Client: The target is a GTP-binding protein from Oceanispirochaeta crateris, with this sequence: MGPLLKKKICLLGSFGVGKTSLIRQYVSHVYSEEYISTIGVHISKKELILPSGTELSLLIWDLEGQDEIHDFSKNYLKGMSAYFLVADGTRAETLMTAQNLYQSLAGEYSDIPSILILNKNDLSEKWQLDESQYSDFIQDGIEVIQTSAKTGDGVEAGFLSLAEKVTGL

The starting nanobody is: QVQLQESGGGLVQAGGSLRLSCAASGTLSSNNIMGWYRQAPGKERELVAGIFNDGSTKYADSVKSRFTISRDNAKNTVYLQMNSLKPEDTAVYYCAALDMSLDLKLYWGQGTQVTVSS

Backbone model:
Amino acid sequence: MGPLLKKKICLLGSFGVGKTSLIRQYVSHVYSEEYISTIGVHISKKELILPSGTELSLLIWDLEGQDEIHDFSKNYLKGMSAYFLVADGTRAETLMTAQNLYQSLAGEYSDIPSILILNKNDLSEKWQLDESQYSDFIQDGIEVIQTSAKTGDGVEAGFLSLAEKVTGL
Amino acid sequence: QVQLQESGGGLVQAGGSLRLSCAASGTLSSNNIMGWYRQAPGKERELVAGIFNDGSTKYADSVKSRFTISRDNAKNTVYLQMNSLKPEDTAVYYCAALDMSLDLKLYWGQGTQVTVSS
């Protein structure tokens, strides 16, 4: 019954954490390959109906290779309604990168919802993280979700949770 | 609807200079990048330079220090100053504009030929 909403979300995180694979697990195809080759980002589109009945179109920006926020990287973030911070649960240093990215955004984007994704939970024997290592996120009220882009575990739930945050549900 | 019109192409001797202009008609959102791409015969189209609405720039490595991009937001016009031209700069140069709003649209000009003779 509600109007179709359009929202931009960004995925941030170091190389190799699985951002592109998470998006591919969630959507069928990249929105436009010309944008990939032209501006160095992957953009995908997902249309969904939230449990509330709200119709939502997500533009999903994968800022591949963005370990730090730079002036031209800030231009790619303009207009985002929410973002994922993605770390690889089998490589603790990727969580430190996610923390640095989060802090870089805190001033300008403090009112923007975010979720911490701890990816690769299918590799439980190689998992290096415990809660003490991301307690600062929890203290800030940031939802933390474990996922696997390989198995799909947690992926739909993570995107749905972020989608509900951008619509105020 | 945005239409892009390039001008300033032509024939120039190696070591010379050209200035390309591209005027956009219509309205781009304030979140946009305009720029120049080129395509030499038998090659794929490649980014040369881009400039965001806030003046931030990006350049291909092959043209850094020789080419300068600028824009006049009041006129929706982007300029490419090309100095120290080389024969390998010979290509059709296309103006492009990406409106990075939620409607996300990419616009192309018709192209202008730049030929650098040895």

Consultant: All the structures and outcomes we discuss are computed predictions, with no experiment behind them.

Client: Numbering sequentially along each chain, what does the binder change K58T do?

Consultant: Predicted binding stays about the same. In CDR2, Lys58 only grazes the target's Ile39 and Tyr76, whereas the compact threonine rests against Ile39 and Phe72. Contact gains and losses elsewhere may balance out, and the starting design remains the incumbent.

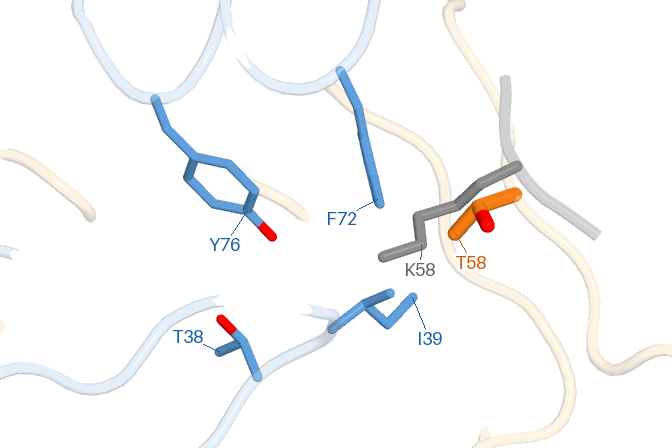
K58T beside target Ile39, Phe72 and Tyr76, with the old side chain gray, the new one orange and target residues blue. Here and below, any dashes link polar atoms that lie close in one sampled model; some don't hold up in repeat predictions, and the text doesn't count them.

Client: What about N31E, F52L and L104M together?

Consultant: They are predicted to diminish binding sharply. Originally, Asn31 in CDR1 meets target Lys78, Phe52 in CDR2 lies against Phe72, Asn75 and Tyr76, and Leu104 in CDR3 against Tyr35, Ile43 and Trp61. The variant has no reliable modelled placement, so I cannot single out a cause.

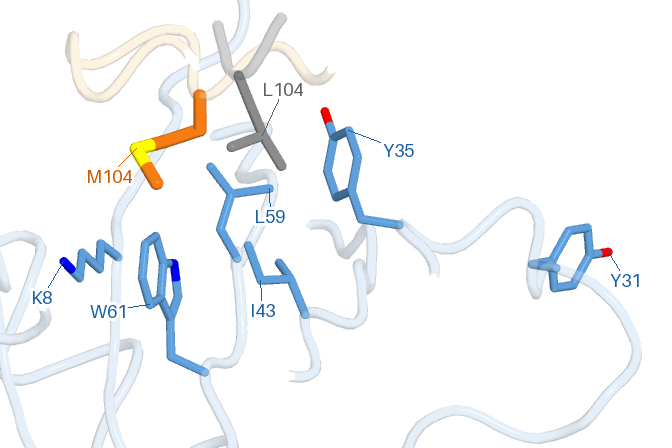
L104M with target Tyr35, Ile43 and Trp61.

Client: And F52Y with D103S?

Consultant: That design is predicted to bind far more weakly, and its position on the target is uncertain. Tyrosine adds a hydroxyl to the ring beside target Phe72 and Tyr76, while serine removes the charge behind CDR3's salt bridge to Lys6. Either could matter.

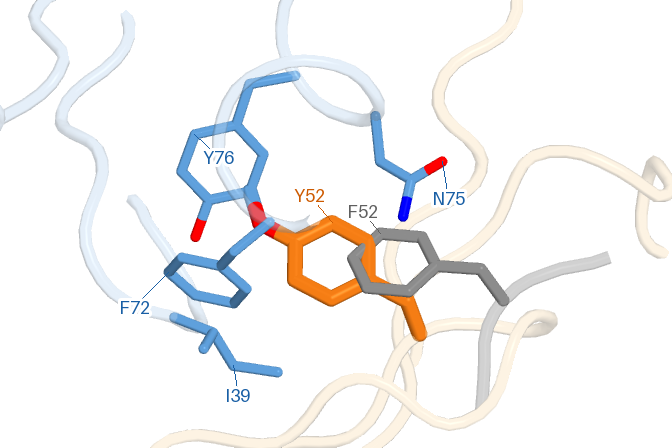
F52Y with target Phe72, Asn75 and Tyr76.

Client: How does D54N fare?

Consultant: It leaves predicted binding essentially unchanged. The neutral amide in CDR2 keeps aspartate's hydrogen bond to target Asn75 but gives up the salt bridge to Lys78, suggesting that this charge pair contributes little. Asp54 stays.

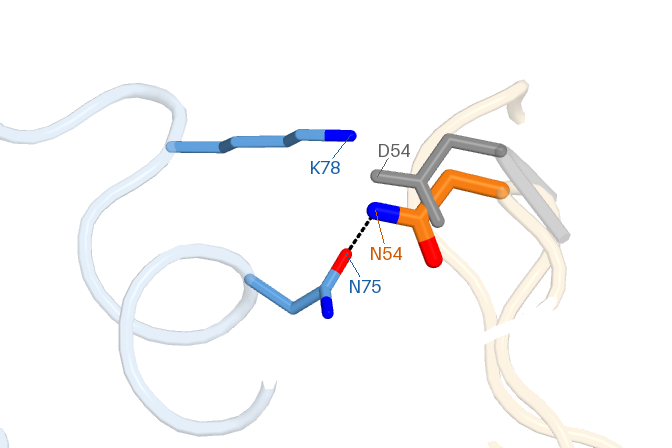
D54N with target Asn75 and Lys78.

Client: What happens with N31S?

Consultant: The binder is predicted to bind more weakly. Asn31 leans on target Lys78, but serine makes no lasting contact, probably because it is too short. The change is dropped.

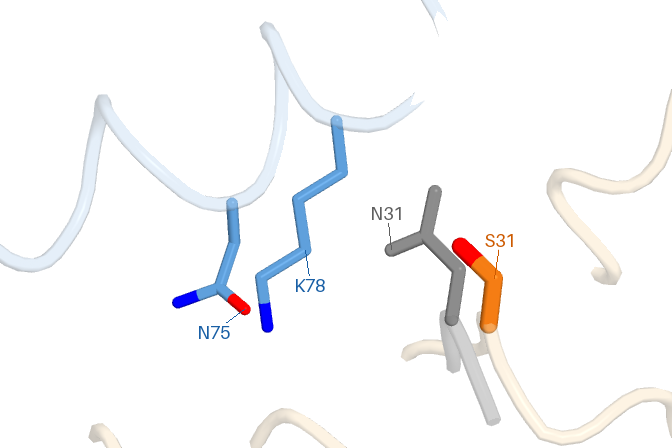
N31S with target Asn75 and Lys78.

Client: Suppose we combine L98P and L104F.

Consultant: Together they are predicted to diminish binding greatly. These CDR3 leucines both touch target Tyr35, with Leu98 also reaching Ile39, and Leu104 reaching Ile43 and Trp61. Proline could distort the loop or phenylalanine could crowd it, but no dependable structure emerges to tell us.

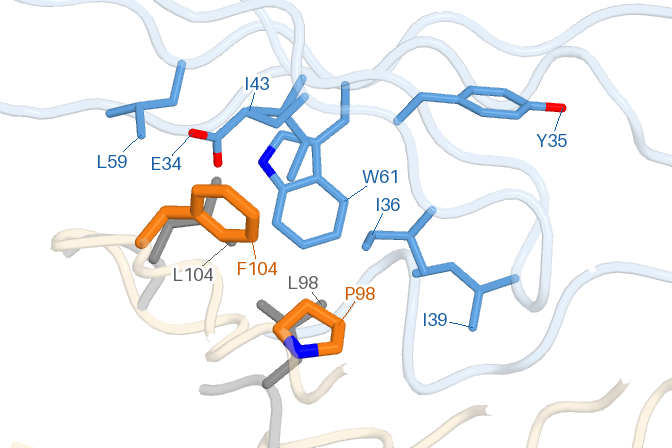
L98P and L104F with target Tyr35, Ile39, Ile43 and Trp61.

Client: And L98F alone?

Consultant: This one is predicted to bind more tightly. Leucine touches target Tyr35 and Ile39; phenylalanine keeps Tyr35 and trades Ile39 for Ile36 and Ile43. The broad ring seems to fill this hydrophobic patch better. The binder's Tyr37 also gains contact with Tyr35, and its Leu104 with Leu59. This becomes the incumbent.

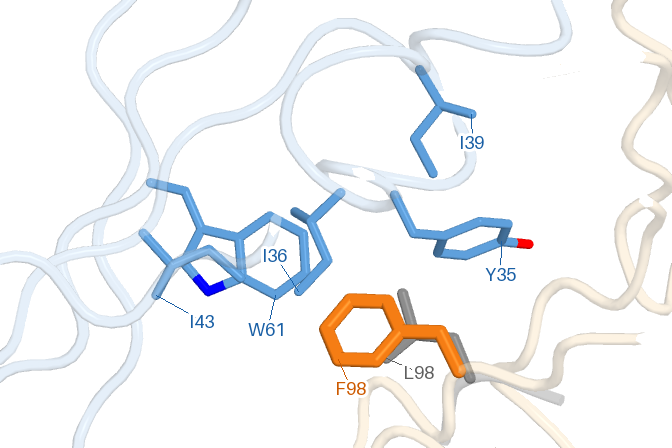
L98F with target Tyr35, Ile36, Ile39 and Ile43.

Client: What does F52L do on that background?

Consultant: It is predicted to diminish binding. Leucine retains target Asn75 and Tyr76 but loses Phe72. The binder shifts, and despite new hydrogen bonds from CDR2, its framework Tyr37 loses its hold on target Tyr35 and Thr38. That rearrangement may be the cost.

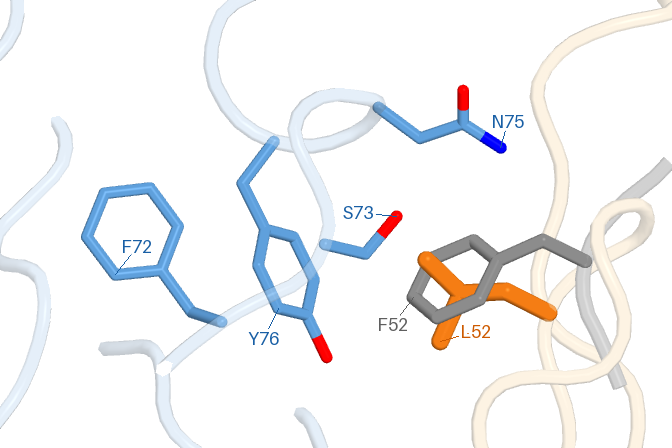
F52L with target Phe72, Asn75 and Tyr76.

Client: How about G35N, K58D and L102P?

Consultant: The trio is predicted to bind much more weakly. In CDR1, Asn35 forms a hydrogen bond to target Thr38 that glycine lacked, and Asp58 touches Ile39 as lysine did. In CDR3, proline keeps Lys6 but loses Leu102's contact with Leu59. The binder also moves, taking Phe98 off target Tyr35. Lost hydrophobic contact plausibly outweighs the new bond, though no single change can be blamed.

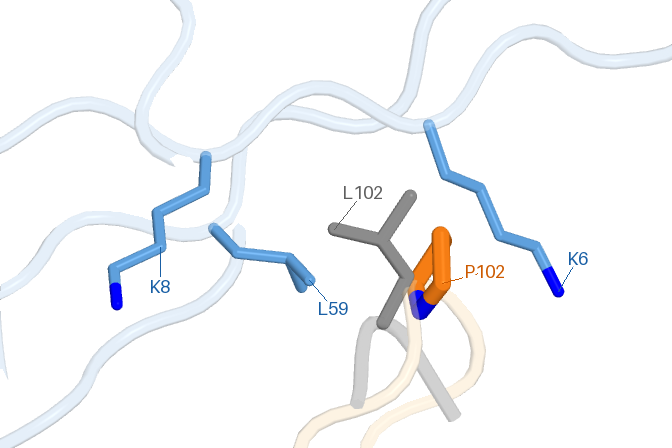
L102P with target Lys6 and Leu59.

Client: What comes of F52Q, K58M and L106N?

Consultant: They are predicted to diminish binding substantially. Gln52 hydrogen-bonds to target Asn75 and the Phe72 backbone but gives up Tyr76. Residue 58 moves from Ile39 to Phe72. In CDR3, Asn106 hydrogen-bonds to target Tyr35 and loses leucine's contact with Glu33. Polar groups must shed water to form such bonds, so these may not repay the lost nonpolar surface.

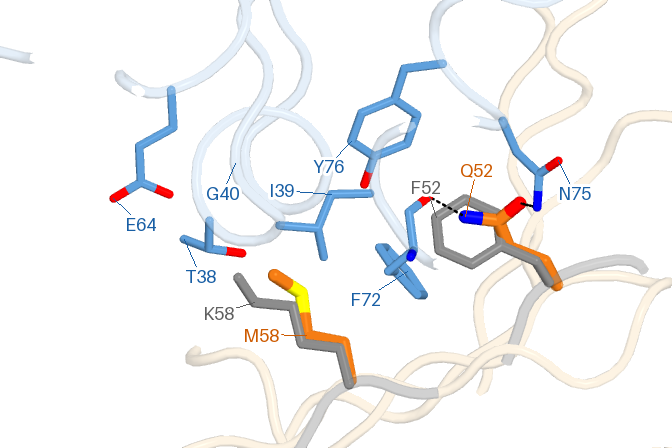
F52Q and K58M with target Ile39, Phe72, Asn75 and Tyr76.

Client: What is the result of G50L?

Consultant: The design is predicted to bind more weakly. Gly50 in CDR2 has no stable contact, and leucine reaches target Ile39. However, the binder shifts, separating its Phe98 from Ile43 and its Tyr37 from Tyr35. There may be too little room for the added bulk in this design.

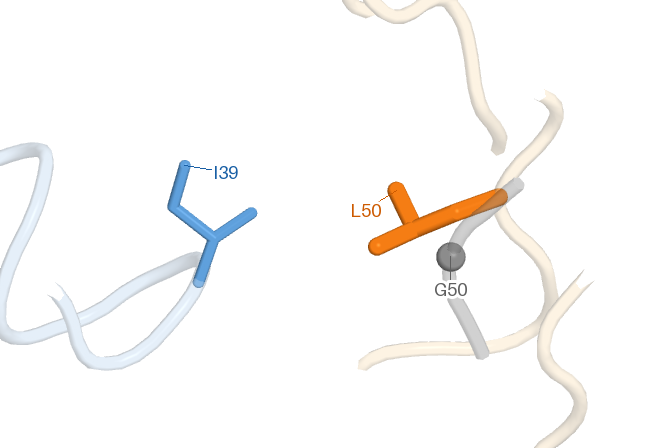
G50L with target Ile39.

Client: And F52G?

Consultant: Predicted binding holds roughly steady. Glycine hardly reaches target Phe72 and Asn75, but the binder's Ile33 in CDR1 now settles against those residues and Tyr76. It appears to substitute for the missing ring, something a leucine at 52 may leave no space for. The incumbent keeps Phe52.

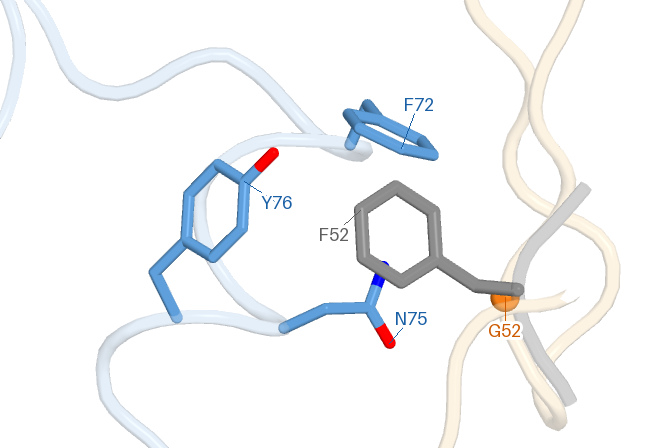
F52G with target Phe72, Asn75 and Tyr76.

Client: What about I33W, L104I and K105W?

Consultant: This set is predicted to diminish binding. Trp33 keeps target Ile39 but loses isoleucine's contact with Tyr35. Ile104 adds Tyr35 to its hydrophobic neighbors, yet lacks the backbone hydrogen bond Leu104 makes to target Tyr31 in the incumbent. Lys105 in CDR3 brushes Tyr31, while tryptophan finds no steady partner. The extra bulk seems to buy nothing, although the effects cannot be separated.

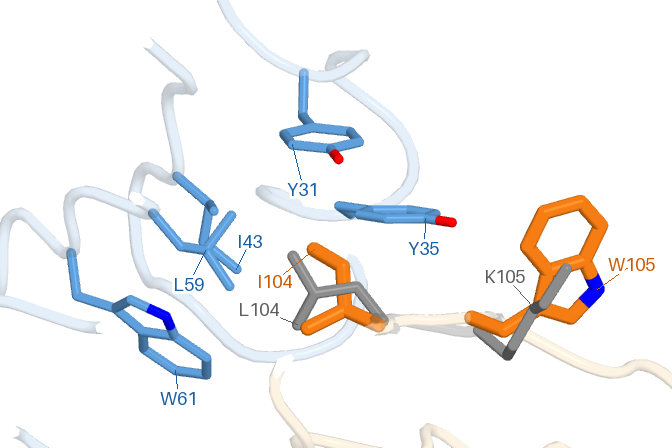
L104I and K105W with target Tyr31, Tyr35, Ile43 and Leu59.

Client: How do G35H, S56N and K105V turn out?

Consultant: The variant is predicted to bind far more weakly. Beforehand, Gly35 makes no regular contact, Ser56 in CDR2 skims target Asp71, Phe72 and Asn75, and Lys105 skims Tyr31. Larger residues at 35 or 56 might crowd the interface, but without a trustworthy placement that is conjecture.

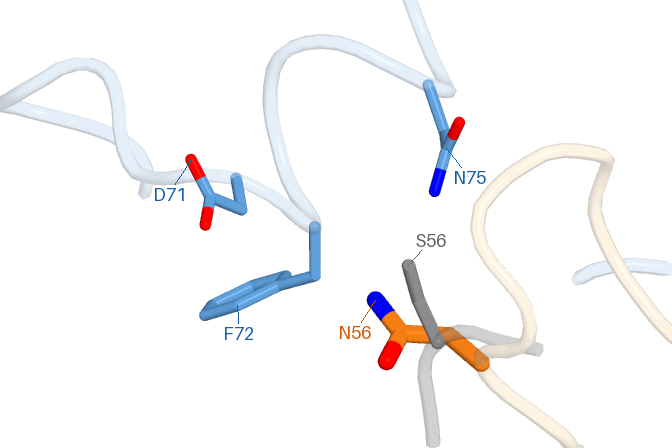
S56N with target Asp71, Phe72 and Asn75.

Client: What does F52M give?

Consultant: It is predicted to diminish binding severely. Methionine touches the same target Phe72, Asn75 and Tyr76 as phenylalanine, so the contacts do not explain the drop. Perhaps a flexible chain neither matches the ring's fit nor clears space as glycine does.

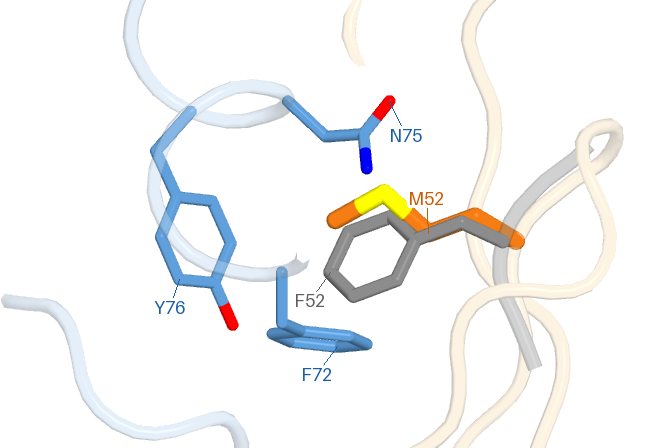
F52M with target Phe72, Asn75 and Tyr76.

Client: And L102F with L104T?

Consultant: The pair is predicted to bind much more weakly. Phe102 adds target Lys7 and Ser57 to leucine's Lys6 and Leu59. Smaller, polar Thr104 scarcely reaches Ile43 and Leu59 and loses the backbone bond to Tyr31, while the binder's Phe98 and Leu106 come off Tyr35. I suspect threonine underfills this site, but neither change is isolated.

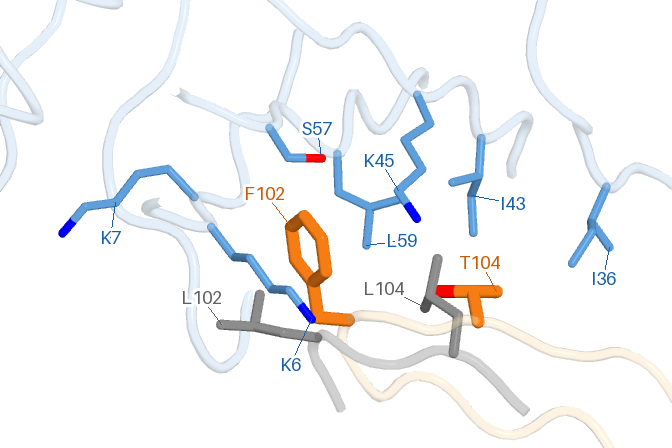
L102F and L104T with target Lys6, Lys7, Ile43, Ser57 and Leu59.

Client: What about F52G, N53R and L102F?

Consultant: These are predicted to boost binding. Phe102 extends beyond target Lys6 and Leu59 to Lys7, Lys45, Ser57 and Leu58, on strands where lysine's hydrocarbon stems can support a ring. The binder shifts, and with Gly52 its Ile33 again meets Phe72 and Asn75. In CDR2, Arg53 just brushes Asn75, where asparagine had no steady contact. Since F52G alone is neutral, Phe102 is a plausible contributor, though the credit belongs to the combination. All three enter the incumbent.

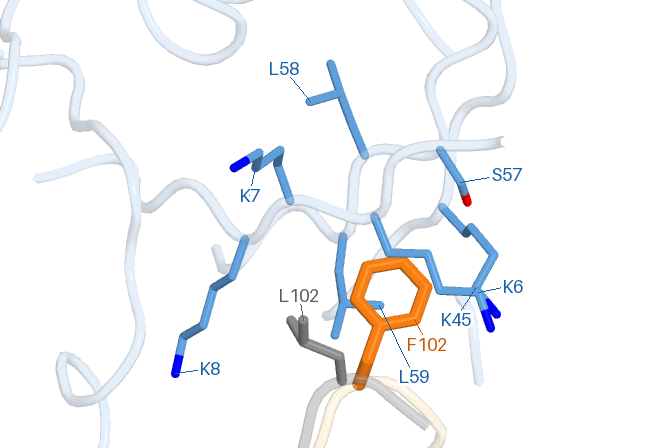
L102F with target Lys6, Lys7, Lys45, Ser57, Leu58 and Leu59.

Client: And I33L with G50L?

Consultant: The result is predicted to bind more tightly, so both are kept. Leu33 preserves isoleucine's contacts with target Phe72 and Asn75. Leu50 now rests on Phe72, which glycine only grazed, and the binder's Asp99 gains a backbone hydrogen bond to Tyr35. G50L was unfavorable with Phe52 present, so removing that ring may have made room, although I33L and the other intervening changes could also matter.

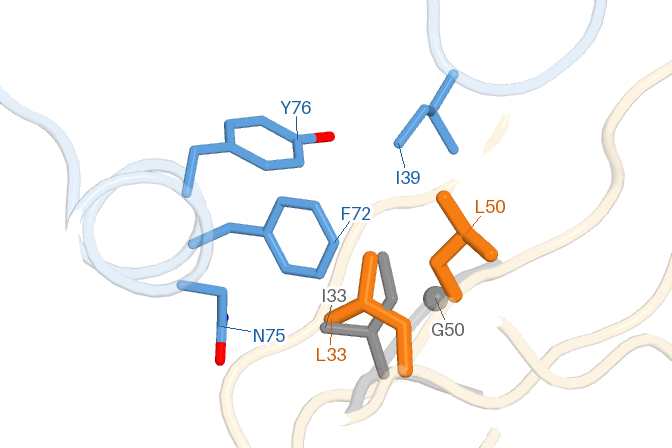
I33L and G50L with target Phe72 and Asn75.

Client: Which design comes out best overall?

Consultant: The one carrying I33L, G50L, F52G, N53R, L98F and L102F. It has a confidently modelled interface and is predicted to bind far more tightly than the start: QVQLQESGGGLVQAGGSLRLSCAASGTLSSNNLMGWYRQAPGKERELVALIGRDGSTKYADSVKSRFTISRDNAKNTVYLQMNSLKPEDTAVYYCAAFDMSFDLKLYWGQGTQVTVSS

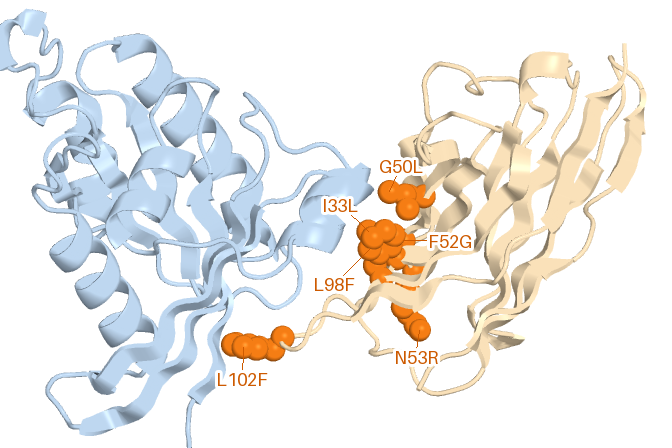
The final complex, with the target pale blue, the binder pale orange and side chains that differ from the start as orange spheres.

Client: So what does this target want from a binder?

Consultant: The predictions favor well-fitted hydrophobic side chains, especially in CDR3. Phenylalanine at 98 covers target Tyr35, Thr38 and Ile39, and has the clearest individual support. Met100 lies against Ile39, Trp61 and Tyr76, Phe102 spans the strands around Lys6 and Leu59, and Leu104 sits among Tyr31, Tyr35, Ile43 and Leu59.

Around target Phe72, they favor leucines at binder positions 33 and 50 together with glycine at 52. Polar support comes from the binder's Asn31 at target Lys78, Ser56 at Asn75 and Tyr37 at Thr38, plus backbone bonds from Asp99 and Lys105 to Tyr35.

They argue against serine at 31, leucine or methionine at 52, and leucine at 50 while Phe52 remains. Prolines in CDR3, replacements for Leu104 or Gly35, and trading nonpolar contact for hydrogen bonds also look unfavorable, though that evidence comes only from combined changes.